The target is ModE, a bacterial transcriptional regulator. The site is a mostly helical patch of its surface, where small and nonpolar side chains lie among charged ones.

Target sequence: MTRLTLRLDFAPGSRLGPGKVRLLEEIGRHGSISAAGRALGMSYRRAWLLVDEVNRSFRDPAVATQLGGPGGGGAALTDWGRTLVALYREVERAAAGAAAGPLRTLEAQLAPPVAPQVAPGGPEGAAPAAPPEPEA

The binder is a nanobody (VHH) with this starting sequence: QLQLVESGGGLVQPGGSLRLSCEASGFTVSKEVMYWYRQAPGKQRELVAFILRRGSTIYADSVKGRFTISRDNAKNTVYLQMNSLRPEDTAIYYCAKLSSEPYVIEFYWGKGTPVTVSS

Predicted complex (target, then binder):
């Protein structure tokens, strides 16, 4: 199934894509930037920098933080932060809905998977090759 | 139990005005971000306006300058004043709020009130 990945590029240079939005969602879930970062496989420093970017992108901050304890301190989504995530997901759903027809056309033109090289001991040098069969 | 009850919809001619009300029970409107959405036939629900707890108001471009969101905390009620109505404003209008659970981003919806703008 085709996944649509959507990044919003705002003038004068702010960006909001699935990475930042997923981080906001995980902060809401875990109550911690550190735990949210771990859930997404990113370092605390990277997670903190993304939060800082989001907090400077709009008139209100999206994440409120408390000074640290184990795990990088407490964090929560603000009223704006929860609204921001909700609006991004609405934009994403609207875009996916509008794109459904053209996406089906593109999907119908996808090439079939290409088989890898023939396994050792099987027929060699054939092009195009049927999928290789393993040999004992 | 949380309830959101919208009223004030109806049939109106283009250029006319309507005032929608959303009476809330089970929570205090001044302690929540309150939203108005609308859904026209065959379309997805779309945001119309919202009011933050501190009173700041935000509007969709399609309604800026024509619609005003407000609240009366004594009546625990949110309003949508709709002026200069157009046929494109025809929709079911919904009052909404997000879940009070901080880790849940899901809307609680009212029943909706229909608005028809036609000659």

Numbering runs sequentially along each chain, not by an antibody scheme. All structures and binding effects are computed estimates, and none has been checked by experiment. Each round makes substitutions in the binder's parent sequence, the best design up to that point.

## Round 1: positions 58 and 107

I58->T changes a CDR2 residue with no consistent target contact, and F107->Y adds a hydroxyl to the CDR3 ring resting on target A86. The variant comes out far behind in the prediction, with no reliable binding pose. Burying a hydroxyl near alanine may be costly, although I58->T could also contribute.

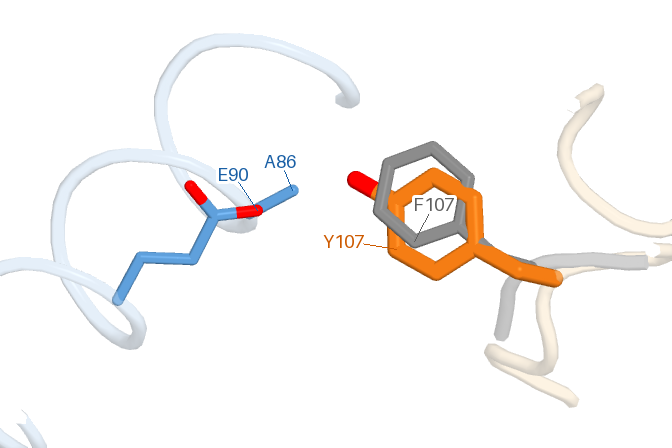
F107->Y is overlaid on the parent pose near target A86 and E90, with the old side chain gray, the new one orange and target residues blue. The close-ups each come from a single predicted structure, whose polar contacts are dashed; only those that persist from model to model count as bonds in the text.

## Round 2: positions 98 and 101

In CDR3, L98->D replaces a leucine lying against target R82, and E101->T alters a residue joined to that arginine by a backbone hydrogen bond. The prediction puts this pair far behind and yields no dependable complex. Aspartate might seem a natural partner for arginine, but leucine probably supplies nonpolar packing that a short, charged group cannot.

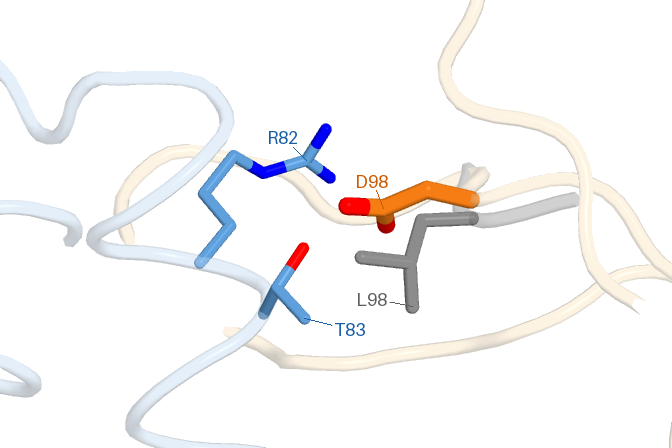
L98->D is overlaid on the parent pose beside target R82 and T83.

## Round 3: positions 35 and 102

Y35->T removes a CDR1 ring that both presses against and hydrogen-bonds to target T83. P102->S replaces a CDR3 proline that grazes target G28 and R82. Together they come out far behind, and the modeled placement is uncertain. Threonine is probably too short to fill the ring's space, and serine may loosen the loop.

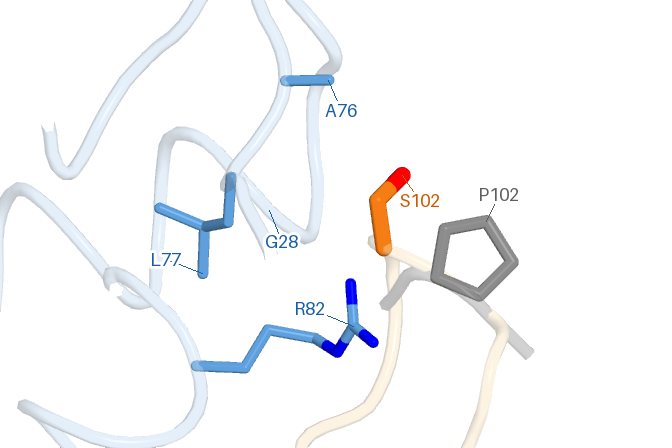
P102->S is shown with target G28, A76, L77 and R82.

## Round 4: positions 33 and 107

V33->T makes a CDR1 contact with target D79 more polar, while F107->P removes the ring over target A86. This variant falls far behind in the prediction, without a trustworthy pose. Proline may both shrink the contact and distort CDR3, but its effect cannot be separated from the threonine's.

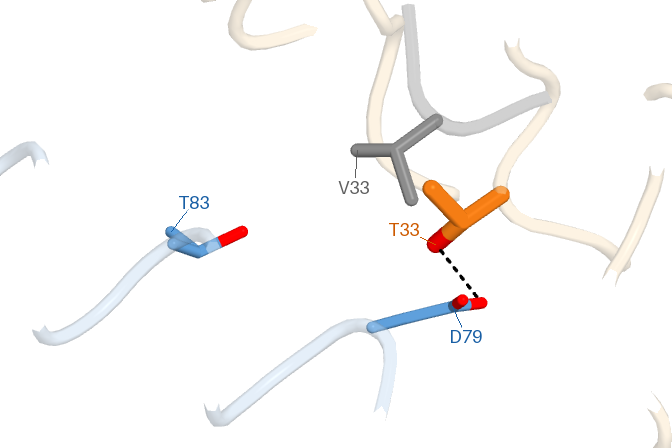
V33->T is shown with target D79 and T83.

## Round 5: positions 35, 53 and 99

Y35->T again removes the ring at target T83. It is joined by R53->H, at a CDR2 arginine salt-bridged to target D79, and S99->W, at a CDR3 serine with a backbone hydrogen bond to target R82. The computed result is far behind the parent sequence, and no clear pose emerges. Lost ring packing, histidine's largely absent charge and tryptophan's bulk are all plausible causes.

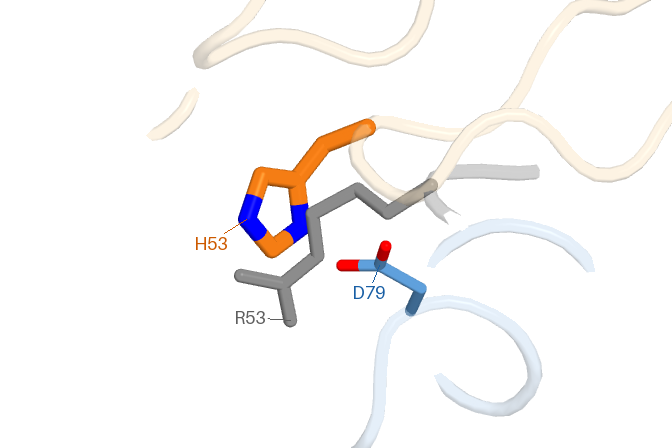
R53->H is shown with target D79.

## Round 6: positions 35 and 102

Y35->Q exchanges the ring on target T83 for a flexible amide, and P102->E puts an acid where proline brushes target G28 and R82. The pair comes out far behind in the prediction and cannot be placed reliably. Glutamine can still hydrogen-bond, so the ring's surface may be what matters at position 35, though losing proline confounds that reading.

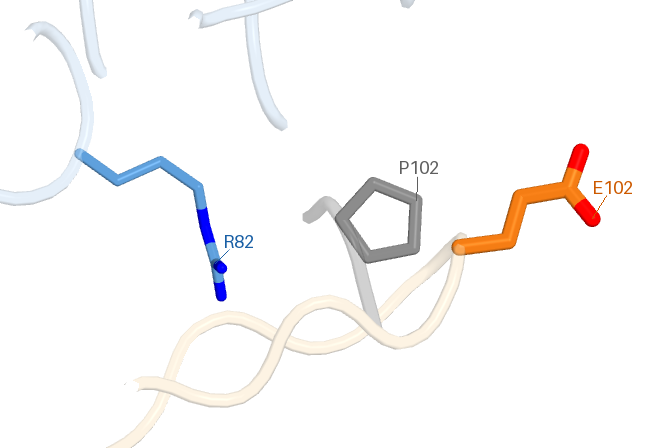
P102->E is overlaid on the parent pose beside target R82.

## Round 7: positions 50, 101 and 103

F50->Y adds a hydroxyl to the CDR2 ring against target T83. In CDR3, E101->D shortens the residue with a backbone hydrogen bond to target R82, and Y103->S trims the one against target R29. The combination comes out ahead in the prediction and becomes the parent sequence.

Binder Y50 and S103 keep their predecessors' contacts, while D101 only grazes target R82. These contacts do not explain the gain, and no single substitution can be credited.

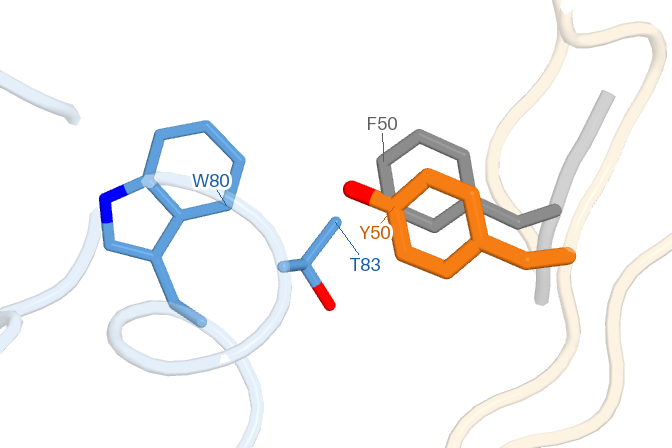
F50->Y is shown with target W80 and T83.

## Round 8: positions 52, 98 and 103

L52->F enlarges a CDR2 residue just reaching target D79, L98->F enlarges the leucine on target R82, and S103->K places a positive charge at the contact with target R29. The prediction leaves this variant far behind, with no settled pose. The rigid rings may crowd the interface, and lysine may be repelled by the arginine.

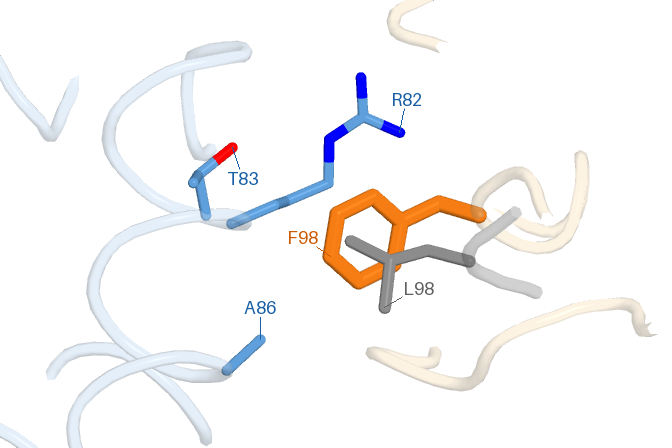
L98->F is shown with target R82, T83 and A86.

## Round 9: positions 102, 103 and 105

Within CDR3, P102->Y replaces the proline skimming target G28 and R82, S103->Q lengthens the residue against target R29, and I105->V shortens the one covering target V85 and A86. The set comes out far behind, and its modeled complex is unreliable. Valine may cover the nonpolar patch less fully, or losing proline may reshape the loop.

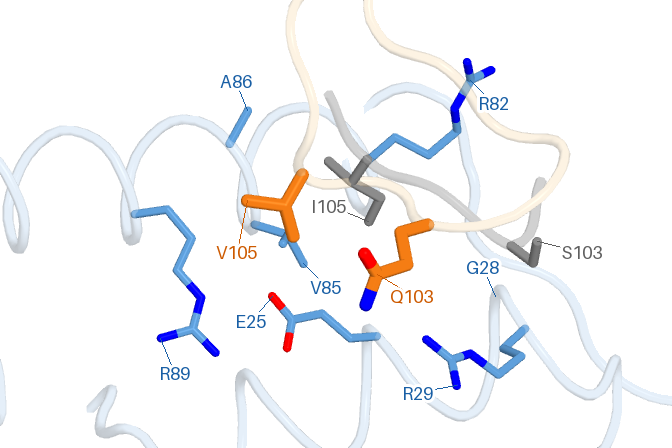
I105->V and S103->Q are shown with nearby target residues, including R29, R82, V85 and A86.

## Round 10: positions 99 and 102

S99->A removes the hydroxyl from a residue with a backbone hydrogen bond to target R82, and P102->G replaces the proline lightly touching target G28 and R82. In the prediction, the variant comes out behind.

Binder A99 keeps the backbone bond and G102 grazes target G28 and R29, but binder V104 loses its own backbone hydrogen bond to target R82. That loss at an unchanged residue suggests a shift in the loop, perhaps because glycine is much more flexible than proline.

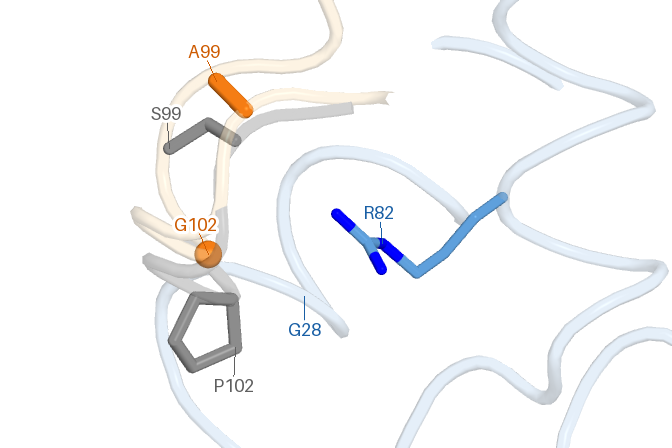
P102->G and S99->A are shown with target G28 and R82.

## Round 11: positions 99 and 107

S99->G strips the side chain from the serine bonded through backbone to target R82, while F107->L swaps the ring on target A86 for a branched chain. These land far behind in the prediction, with no credible pose. A looser CDR3, the loss of a flat packing surface, or both could be responsible.

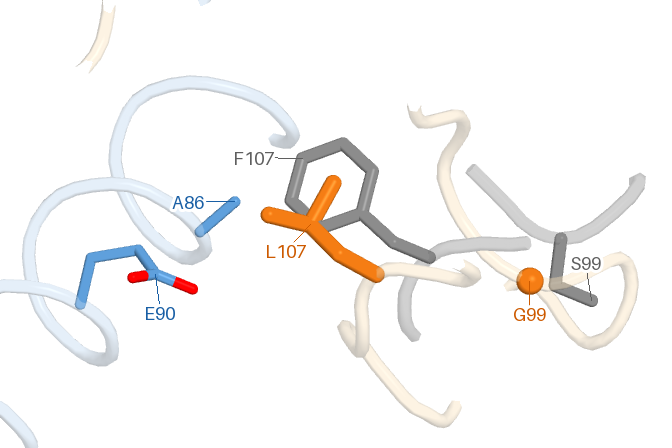
F107->L and S99->G are shown with target A86 and E90.

## Round 12: positions 32, 50 and 99

E32->Y changes a CDR1 residue with no lasting target contact, Y50->F restores phenylalanine against target T83, and S99->P alters the backbone that hydrogen-bonds to target R82. The variant comes out far behind, and its predicted position is unresolved. Proline restricts the backbone and lacks an amide hydrogen, making it a plausible but unproven cause.

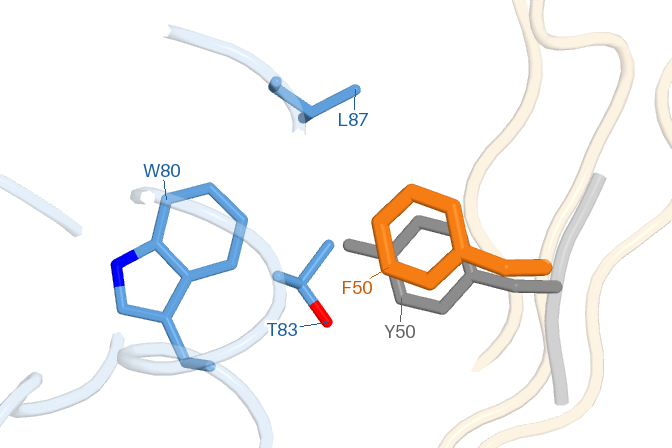
Y50->F is shown with target W80, T83 and L87.

## Round 13: positions 35 and 50

Y35->W enlarges the ring that hydrogen-bonds to target T83, and Y50->F removes the hydroxyl from the ring lying against the same threonine. The prediction puts this pair ahead, and both substitutions enter the parent sequence.

Binder W35 gives up the hydrogen bond but spreads across target T83, A86 and L87, while F50 touches target T83 and L87. The binder's framework R45 gains a salt bridge with target E90 and rests against target R93, despite their like charges. Broader nonpolar coverage of the helix probably helps, as may the new salt bridge, but neither substitution is tested alone.

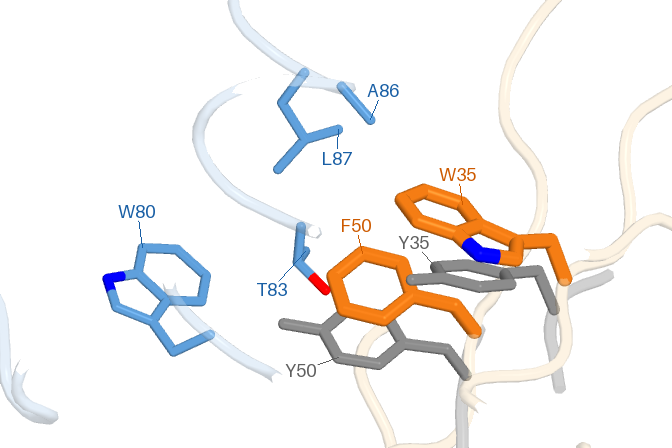
Y35->W and Y50->F are shown with target W80, T83, A86 and L87.

## Round 14: positions 52 and 103

L52->M replaces a leucine in marginal contact with target D79 and T83, and S103->G removes the side chain against target R29. This variant comes out ahead in the prediction and is carried forward as the parent sequence.

Binder M52 settles against target D79 and W80, while G103 only skims target G28 and R29. Binder R53 loses a backbone hydrogen bond to target D79 but keeps its salt bridge. Unbranched methionine may reach surface that leucine cannot, although glycine could share the credit.

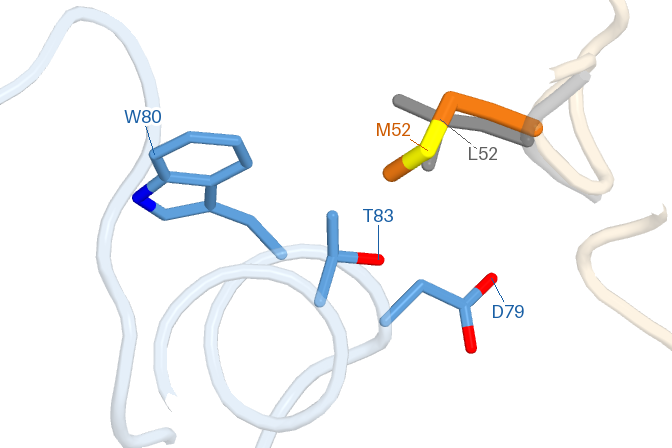
L52->M is shown with target D79, W80 and T83.

## Round 15: positions 53 and 98

R53->S removes the arginine paired with target D79, and L98->D puts an acid where leucine now lies on target R82 and A86. The predicted outcome is far behind, with no convincing pose. Losing the salt bridge and burying a charge near alanine are both likely costs, consistent with rounds 2 and 5.

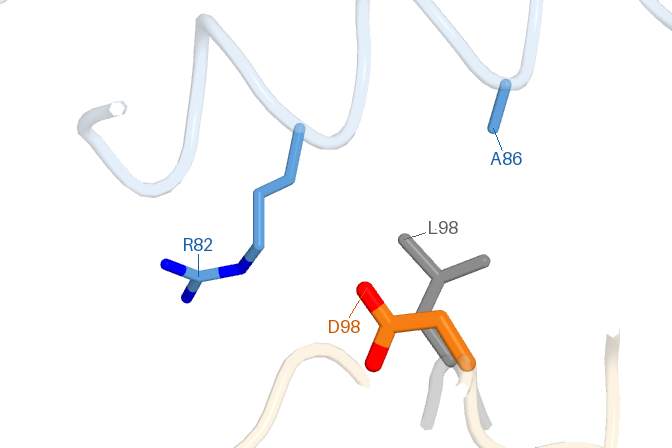
L98->D is shown with target R82 and A86.

## Round 16: positions 54 and 103

R54->Q neutralizes a CDR2 arginine that pairs with target D60 in the starting design but has no stable contact in the parent sequence. G103->Q adds a side chain where glycine brushes target G28 and R29. The variant comes out about level in the prediction, so the parent sequence is retained.

Binder Q54 also lacks a steady partner, and Q103 leans on target R29 without evident benefit. Both positions appear tolerant, unless opposing effects cancel.

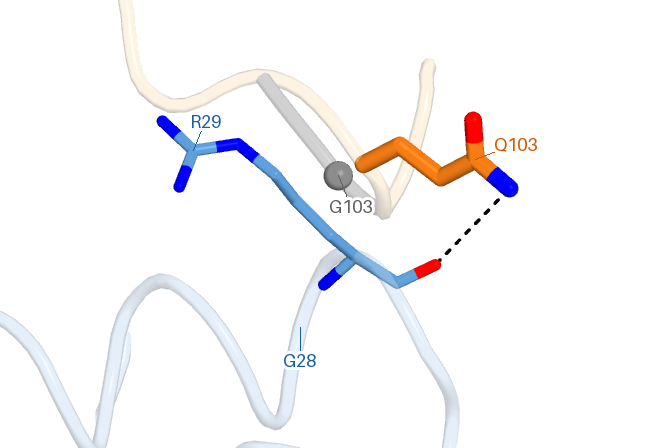
G103->Q is shown with target G28 and R29.

## The resulting design

The best design overall is the variant from round 14, which comes out far ahead of the start in the prediction and has a confidently modeled interface. It carries Y35->W, L52->M, E101->D and Y103->G, with position 50 back at phenylalanine.

Final sequence: QLQLVESGGGLVQPGGSLRLSCEASGFTVSKEVMWWYRQAPGKQRELVAFIMRRGSTIYADSVKGRFTISRDNAKNTVYLQMNSLRPEDTAIYYCAKLSSDPGVIEFYWGKGTPVTVSS

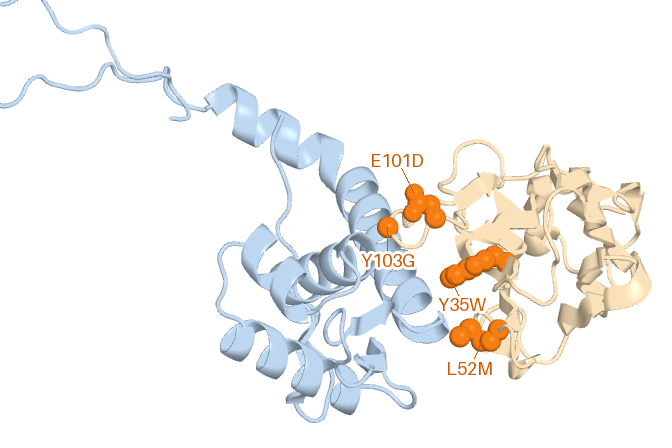
The whole final complex is shown with the target pale blue, the binder pale orange and the side chains that differ from the start as orange spheres.

The predictions favor a binder that covers the target helix around T83, A86 and L87 with large nonpolar side chains. Aromatic residues suit binder positions 35, 50 and 107, supported by aliphatic L98 and I105 and by a flexible M52 reaching target W80. Polar contacts flank this core. Binder R53 pairs with target D79, which binder V33 also touches, while framework Y37 and R45 engage target E90 and framework Q44 hydrogen-bonds to target R93 and the backbone of target A94.

In CDR3, S99 and P102 hold target R82 through backbone hydrogen bonds, so the predictions appear to favor preserving the loop's shape, with more freedom at position 103. They disfavor variants with smaller polar residues at binder position 35, aspartate or phenylalanine at 98, or replacements for R53, S99, P102 or F107. Because every round combines substitutions, each of these preferences is an inference from grouped changes.